Tuning a minibinder against a Streptomyces DUF6221 protein

The target was a DUF6221 family protein from Streptomyces, or possibly one domain of it. The site was a surface of loops and helical segments, with both aromatic and charged side chains, and the binder was an 81-residue minibinder. All structures and binding outcomes here were computed from predicted complexes, and none was measured.

Target sequence: MSDLAEFLRARYAERRTIAEQAAQRAGSADWRYEPGADWVSAVETNPEAPPARRENWEPLVTEACSYVGNTLDDEIGNHIASVDPEGVLADLDIKLAIVDLHAGPHECSSYDEISRETNSCQWVPGGDCTTLRLLAKPFAGHHDYKAEDWEA

Starting binder: MENYKILMSYGLKVEGKFYRVFAAEDKEGNLVVIFVQVNSSDPITEEEKEKLREVLKDADDRFQEVLEKKGKKPKLIFEVR

Backbone model:
């Protein structure tokens, strides 16, 4: 397994842990925001839960420390709910699958530094390719990121 | 406007209306449950208060655990924002 693929797996494992812990603390991985609710809630996903818990009670992702005067802007609430643990975990599963596909020999569009051309559908040995380097860019601030080796 | 120590809060949806519900302690440490209706200025009717009492019986395990620690039934407060 290449250093780049190992780096990505480690970063995704860290994000998975954060998402899993947030889901456990909030009570579910499925978060909802409804205009006018003033909170983001964790939705009950157990179909065997009592009706009141499935229909009425919403554990709060955005807990309040005061019963007076806290509001949540619709735009902010929508954003928080759109990056819930369920979606994050699904996204990480797909990114790990991409890492698996590109960690060994595969067909990939590649940029040839000598020719300065992008070659389509070429068989490459894997473990370091444009795709993996692009996936690594969000982590360029990480201390294990090898900027000299992985900069696209 | 009492100063309550907030222990826990939940969102509550009942028949299309939104409430924020708090488990809290008053100045003497007595358990209080505060229902705050949000996004409507209409008074909370007695029928709605009774429905809220019923829904409270099926509170999430964490909320229920807080309520049970005191061994007494909490005072219920209903407010409109």
């Amino acid at each position: 397994m290449s250093d780049l693929a190992e780096f990505l797996r480690a970063r995704y494992a860290e994000r998975r842990t954060i998402a899993e812990q947030a889901a456990q603390r909030a009570g579910s991985a499925d978060w909802r925001y409804e205009p006018g609710a003033d909170w983001v809630s964790a939705v009950e996903t157990n179909p065997e839960a009592p009706p009141a818990r499935r229909e009425n009670w919403e554990p709060l992702v955005t807990e309040a420390c005061s019963y007076v005067g806290n509001t949540l802007d619709d735009e902010i609430g929508n954003h928080i709910a759109s990056v819930d643990p369920e979606g994050v975990l699904a996204d990480l599963d797909i990114k790990l699958a991409i890492v698996d596909l590109h960690a060994g020999p595969h067909e990939c569009s590649s940029y040839d530094e000598i020719s300065r051309e992008t070659n389509s559908c070429q068989w490459v040995p894997g473990g370091d390719c444009t795709t993996l380097r692009l996936l690594a860019k969000p982590f360029a601030g990480h201390h294990d990121y090898k900027a000299e080796d992985w900069e696209a | 406007m009492e100063n309550y120590k907030i222990l826990m809060s939940y969102g509550l949806k009942v028949e299309g209306k939104f409430y924020r519900v708090f488990a809290a302690e008053d100045k003497e440490g007595n358990l209080v449950v505060i229902f705050v209706q949000v996004n409507s200025s209409d008074p909370i009717t007695e029928e709605e208060k009774e429905k809220l009492r019923e829904v409270l019986k099926d509170a999430d395990d964490r909320f229920q655990e807080v309520l049970e620690k005191k061994g007494k039934k909490p005072k219920l407060i209903f407010e409109v924002r």

The starting design had no reliable pose on the target. Each variant was built on the current lead, initially this design, and compared with it.

The first variant combined K13H in the binder's first strand with V36G in its third, where no contacts could yet be assigned. Its predicted hold on the target was looser, and the pose stayed uncertain. Glycine tends to destabilize strands, but no contacts were available to support that explanation.

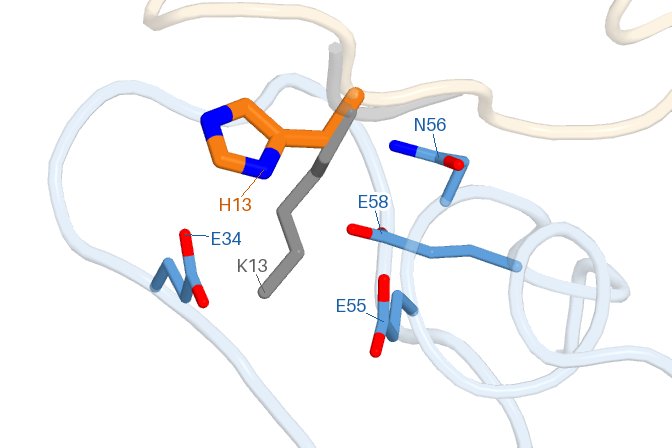
K13H is shown near target Glu34, Glu55, Asn56 and Glu58, with the old side chain gray, the new one orange and target residues blue. In every panel, a dashed line is a polar contact in that particular model; some don't hold up in repeat predictions, and the text doesn't count them.

K13F put an aromatic ring in place of the same lysine. When it was introduced, the modelled complex was essentially no different and still lacked a settled pose, so the starting design remained the lead.

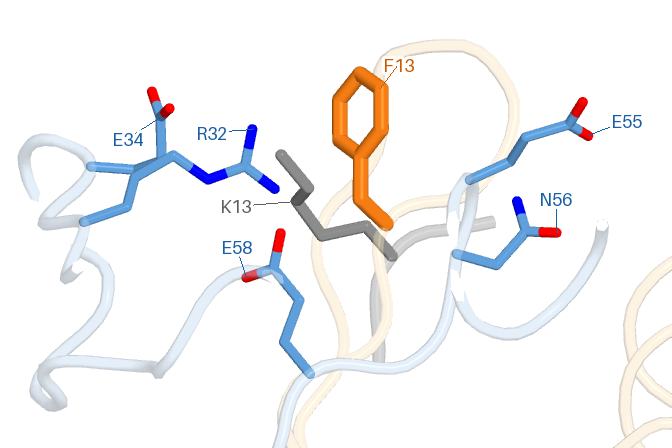
K13F is shown near target Arg32, Glu34, Asn56 and Glu58.

Next came I6L in the first strand and D60M in a loop, again without assignable contacts. What the pair produced was weaker predicted binding. No dependable pose emerged to show why.

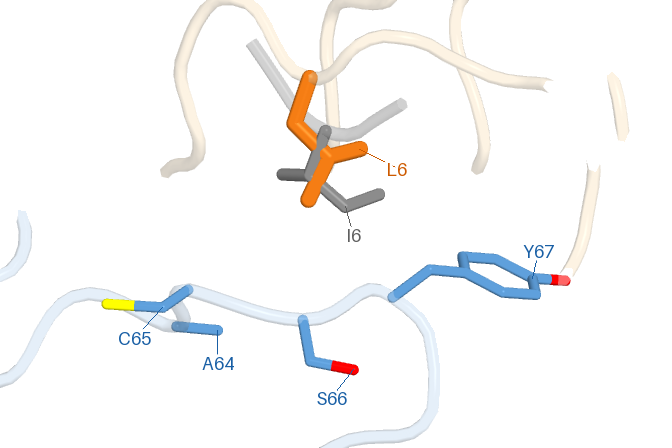
I6L is shown beside target Ala64, Cys65, Ser66 and Tyr67.

V55L lengthened a side chain in the binder's first helix, whose contacts were also unknown. With it in place, the target was predicted to be engaged better, and this became the current lead. A credible pose appeared, with Leu55 against target Asn56 and its backbone hydrogen-bonded to target Trp57. Leucine's longer reach and greater helix preference may both have helped seat this segment.

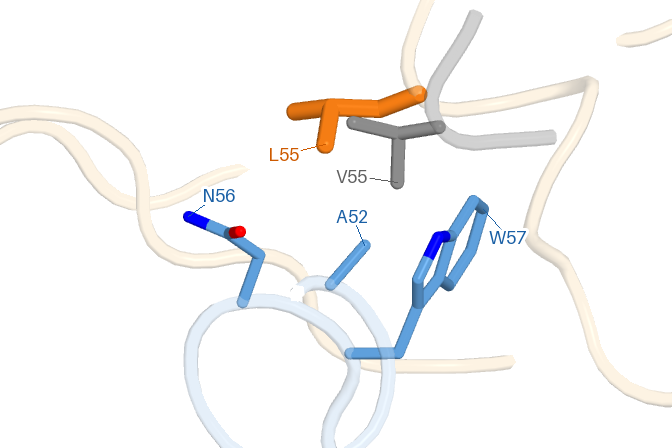
V55L is shown with target Ala52, Asn56 and Trp57.

F18Y and I34V followed. Binder Phe18, in the second strand, had rested on target Gly36, Ala37 and Trp39, and Ile34, in the third, on target Tyr67. The modelled hold was neither firmer nor looser, so the lead stood. Both kept their packing, and Tyr18 added a hydrogen bond to target Glu34. Losses elsewhere, including binder Asn39's hydrogen bond to target Gly36, may have offset it.

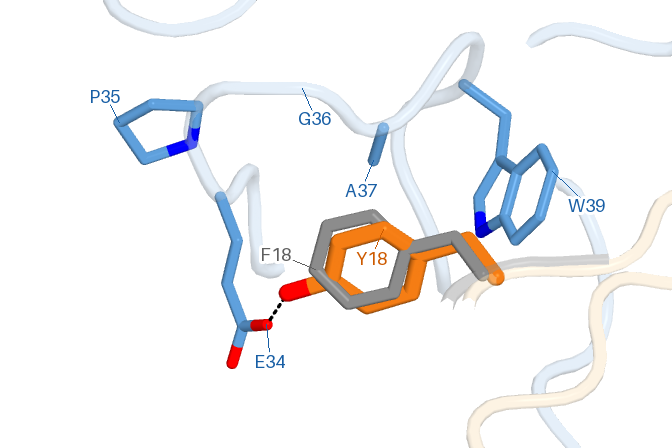
F18Y is shown with target Glu34, Gly36, Ala37 and Trp39.

L12S and R20W altered the first and second strands, where binder Leu12 had touched target Asn56 and Trp57, and Arg20 had hydrogen-bonded to the backbone of target Asp38. When they were introduced, the predicted complex was weaker and its pose became unreliable. Serine may have left the tryptophan uncovered, or the new indole may have crowded the interface.

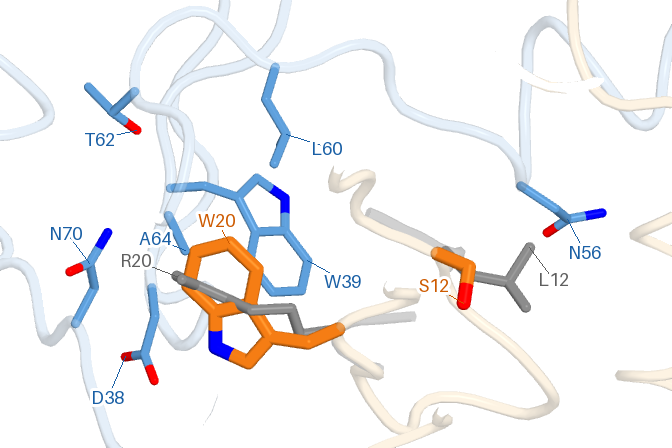
L12S and R20W are shown with target Asp38, Trp39, Asn56 and Ala64.

F22V was paired with A59E. Second-strand Phe22 had lain on target Ala64 and Tyr67, while loop residue Ala59 had touched target Trp57 and made a backbone hydrogen bond to target Arg53. The result was essentially unaltered predicted binding, and neither was kept. Val22 retained only Tyr67 and Glu59 only Trp57, though new packing by binder Lys13 and Val36 perhaps compensated.

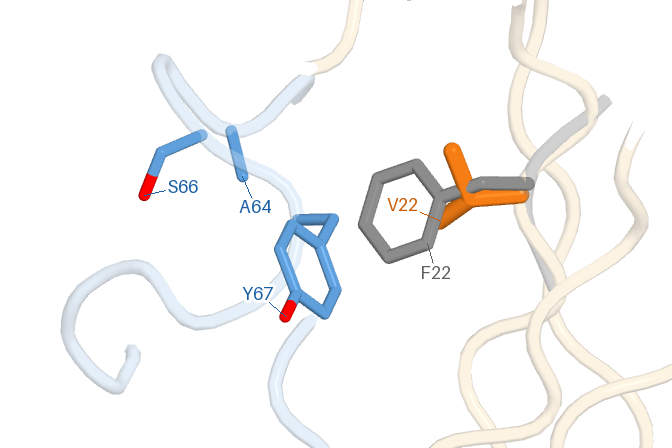
F22V is shown with target Ala64, Ser66 and Tyr67.

The same two binder residues, with the same contacts, were then changed by F22H and A59R. With these in place, the target was predicted to be engaged better, and both were carried forward. His22 only grazed target Ser66 and Tyr67, Arg59 lay on target Trp57, and binder Lys13 reached target Trp39. The contacts resembled the preceding variant's and did not explain the gain.

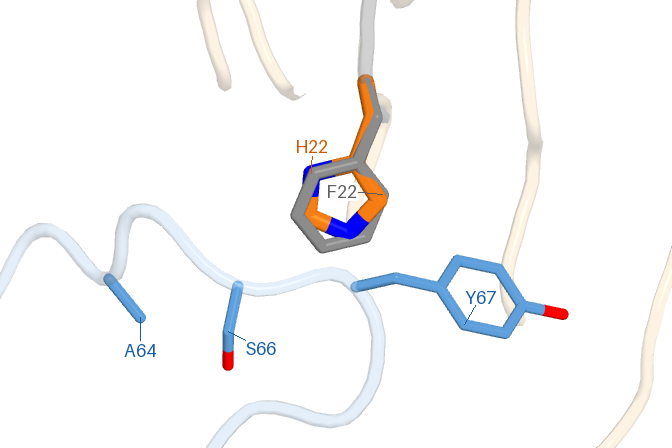
F22H is shown with target Ala64, Ser66 and Tyr67.

Y10I and R20A came next. First-strand Tyr10 had covered target Trp57, Glu58 and Pro59, and Arg20 had bonded to the backbone of target Asp38. The predicted hold was firmer, making this the current lead. Ile10 kept the tyrosine's partners, while Ala20 gave up the hydrogen bond and merely brushed the target. Binder Val36, Val38 and Asn39 gained packing on target Tyr67, Trp39 and Gly36 respectively, although Ile6 and Lys13 lost some. Smaller side chains may have let the sheet settle closer, but neither substitution was tested alone.

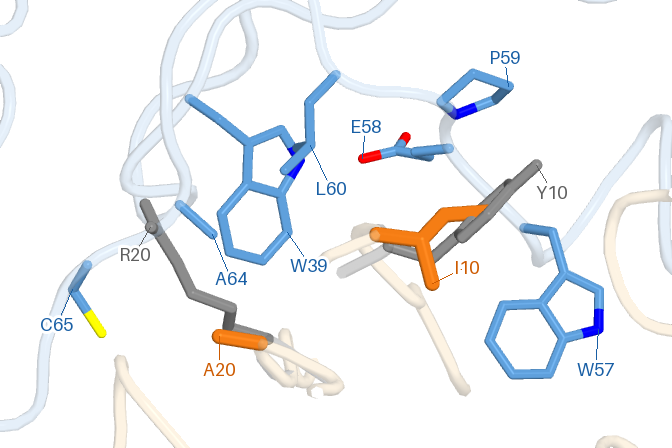
Y10I and R20A are shown with target Trp39, Trp57, Glu58, Pro59 and Ala64.

V38D and L56Y replaced a loop valine that touched target Trp39 and a first-helix leucine that touched target Trp57. When they were introduced, the modelled complex was far weaker, with no trustworthy pose. Aspartate is a poor partner for an indole face and could have been repelled by nearby target Asp38, while tyrosine may have been too bulky.

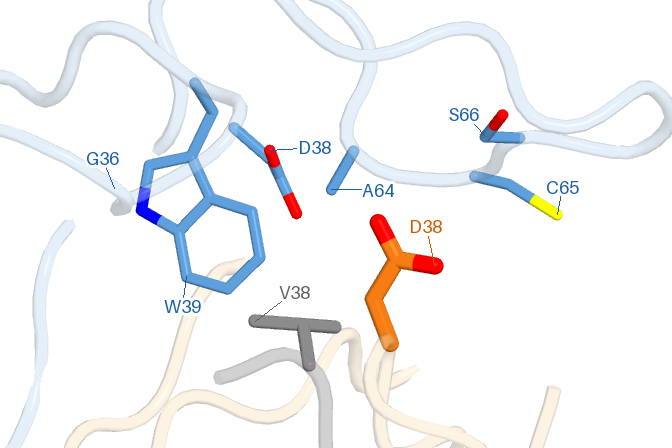
V38D is shown with target Gly36, Asp38 and Trp39.

F18L, R59A and R81K were tried together. Binder Phe18 had spanned target Glu34, Gly36, Ala37 and Trp39, and Arg59 had contacted target Arg53 and Trp57. Terminal Arg81 had formed a salt bridge with target Asp38, touched Cys65 and hydrogen-bonded to the Asn70 backbone. What the trio produced was weaker predicted binding. Leu18 lost Gly36, Ala59 lost Arg53, and Lys81 kept only the salt bridge. The flat phenyl and guanidinium groups may have fitted better than their replacements.

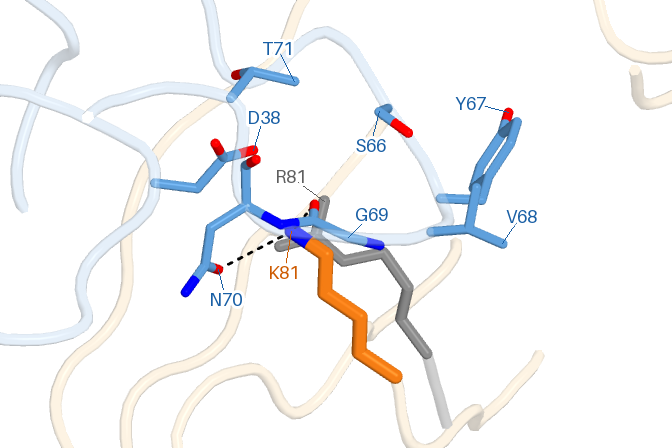
R81K is shown with target Asp38, Tyr67 and Asn70.

R59A was then made alone, removing the arginine that lay on target Trp57. With it in place, the target was predicted to be engaged about as well as by the current lead, which was retained. Ala59 kept both that packing and the backbone bond to target Arg53. The long side chain thus seemed dispensable, pointing to F18L or R81K in the preceding loss.

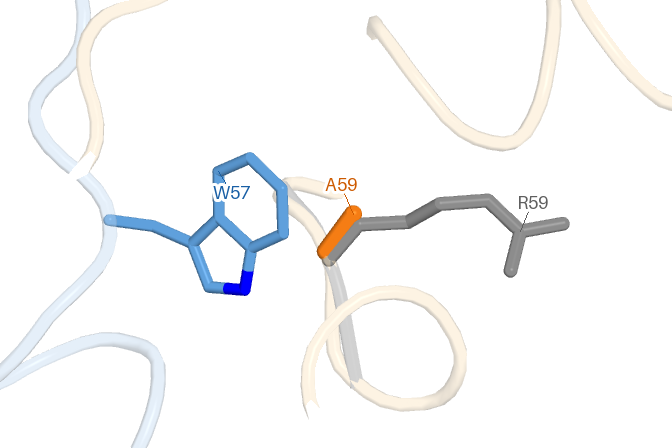
R59A is shown beside target Trp57.

I10G and L55V shortened two binder residues: Ile10 had covered target Trp57, Glu58 and Pro59, and Leu55 had contacted target Asn56 and Trp57. The predicted hold was far looser. Val55 retained its partners, whereas Gly10 made only glancing contacts. Stripping a strand of a packing side chain was probably costly, but valine had already fared worse than leucine at position 55, so both may have contributed.

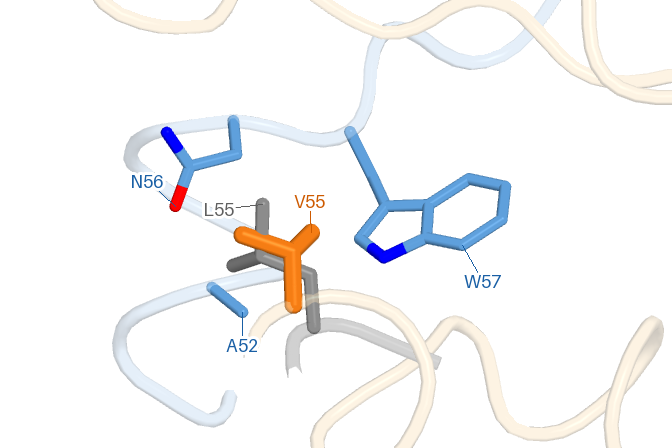
L55V is shown with target Ala52, Asn56 and Trp57.

D58K and Q64K added positive charge. Loop residue Asp58 had touched target Ala52 and made a backbone bond to target Trp57, while second-helix Gln64 had no consistent partner. When they were introduced, the predicted complex was far weaker. Lys58 scarcely reached the target, Lys64 remained without a partner, and binder Val36, Leu56 and Glu79 lost packing. Reversing a charge near target Arg53 plausibly displaced the loop.

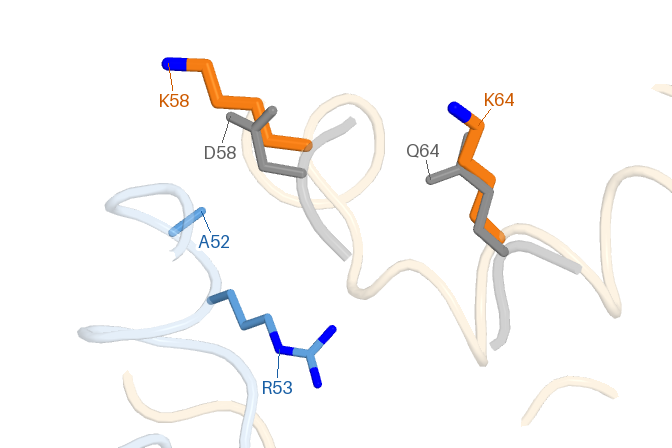
D58K and Q64K are shown with target Ala52 and Arg53.

L12D and E79D changed binder Leu12, which lay on target Asn56 and Trp57, and fourth-strand Glu79, which both touched and hydrogen-bonded to target Tyr67. They produced much weaker predicted binding and no reliable pose. As with serine earlier, a polar residue at position 12 may have spoiled the packing on tryptophan, though the shorter Asp79 could also have fallen short of the tyrosine.

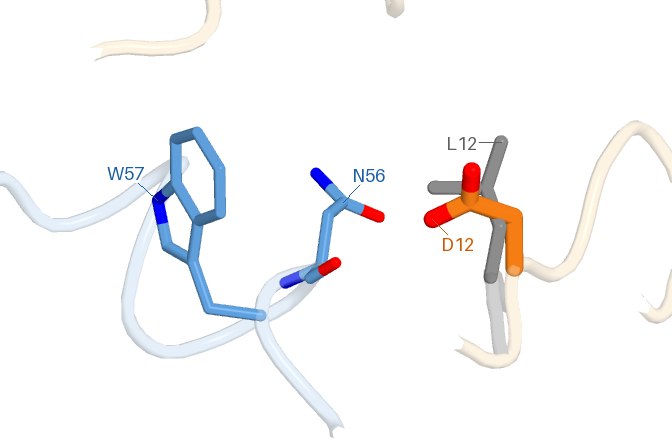
L12D is shown with target Asn56 and Trp57.

M1R and D61N replaced binder Met1, which rested on target Tyr67, and second-helix Asp61, which formed a salt bridge with target Arg53. With them in place, the target was predicted to be engaged worse. Arg1 found no stable contact, and Asn61 offered Arg53 only a neutral hydrogen bond. Either loss could account for the decline.

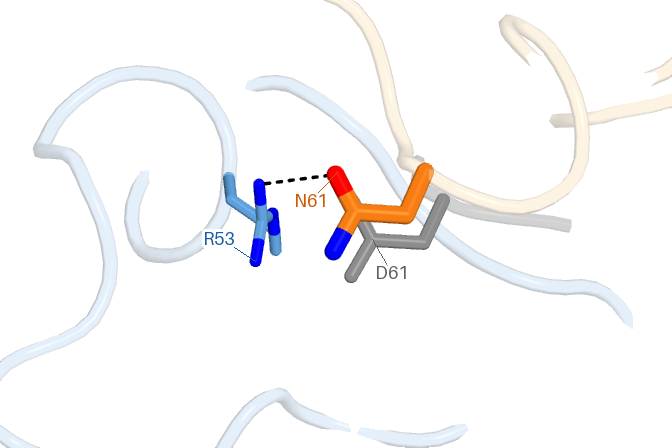
D61N is shown with target Arg53.

V36I, K57P and R59A were combined. Binder Val36 had touched target Tyr67, loop residue Lys57 had no regular partner, and Arg59 had contacted target Arg53 and Trp57. The predicted hold was firmer, and all three entered the current lead. Ile36 and Ala59 kept those contacts, and Pro57 made no steady ones. Binder Leu55 gained packing on target Trp57, while Asp58 reached target Pro50 and switched its backbone bond from Trp57 to Arg53. Since R59A alone had been neutral, a proline-stiffened loop or isoleucine's extra bulk was the likelier cause.

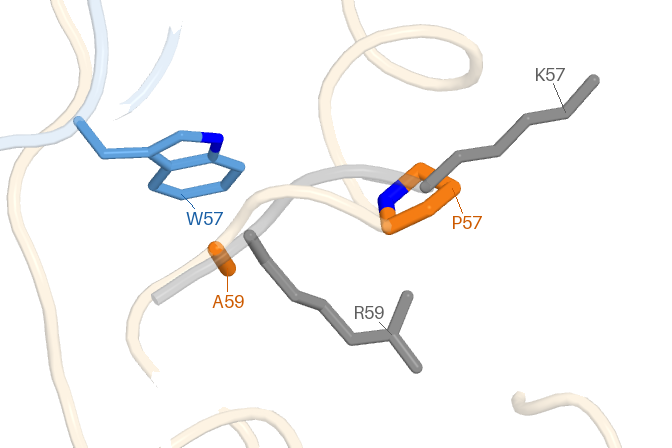
K57P and R59A are shown with target Trp57.

I36T, D58P and E79K altered binder Ile36 and Glu79, both against target Tyr67, and Asp58, which contacted target Pro50, Ala52 and Arg53. When they were introduced, the modelled complex was far weaker and had no dependable pose. Threonine and lysine may have disturbed the packing around the tyrosine, while proline removed a negative charge and could have distorted the loop.

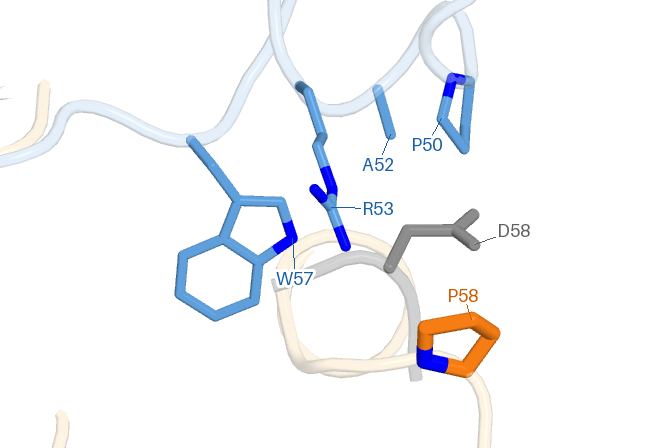
D58P is shown with target Pro50, Ala52, Arg53 and Trp57, with the variant laid onto the earlier design's pose.

The best design overall was the lead made by V36I, K57P and R59A. It differed from the start by Y10I, R20A, F22H, V36I, V55L and K57P, with position 59 back at alanine. It was predicted to bind far better than the start, through a confidently modelled interface.

Final binder: MENYKILMSIGLKVEGKFYAVHAAEDKEGNLVVIFIQVNSSDPITEEEKEKLRELLPDADDRFQEVLEKKGKKPKLIFEVR

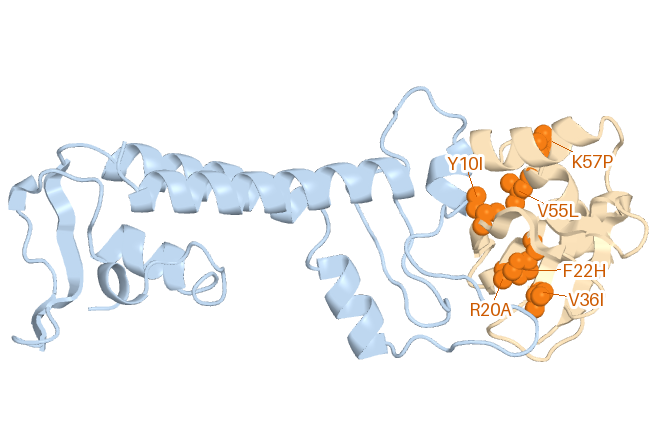
The whole final complex is shown with the target pale blue, the binder pale orange and side chains that differ from the start as orange spheres.

The predictions favored nonpolar cover for the target's aromatic residues. Target Trp57 was the hub, surrounded by binder Ile10, Leu12, Val21, Leu55, Leu56 and Ala59, with backbone hydrogen bonds from binder Gly11 and Lys13 to target Glu58 and Asn56 alongside. Target Trp39 suited an aromatic residue at binder position 18 and valine at 38, and target Tyr67 was covered by binder Met1, Ile36, Glu79 and Arg81. Complementary charges completed the interface, with binder Asp61 pairing with target Arg53, Arg81 with target Asp38, and Lys13 with target Glu34. Leucine was preferred to valine at 55, alanine sufficed at 20 and 59, and proline was accommodated at 57.

The models argued against polar residues at binder positions 12, 36 and 38, glycine at 10, tryptophan at 20, tyrosine at 56, and removing the acids at 58 and 61 or replacing Glu79. These cautions all came from combined substitutions, so each is an inference about its position.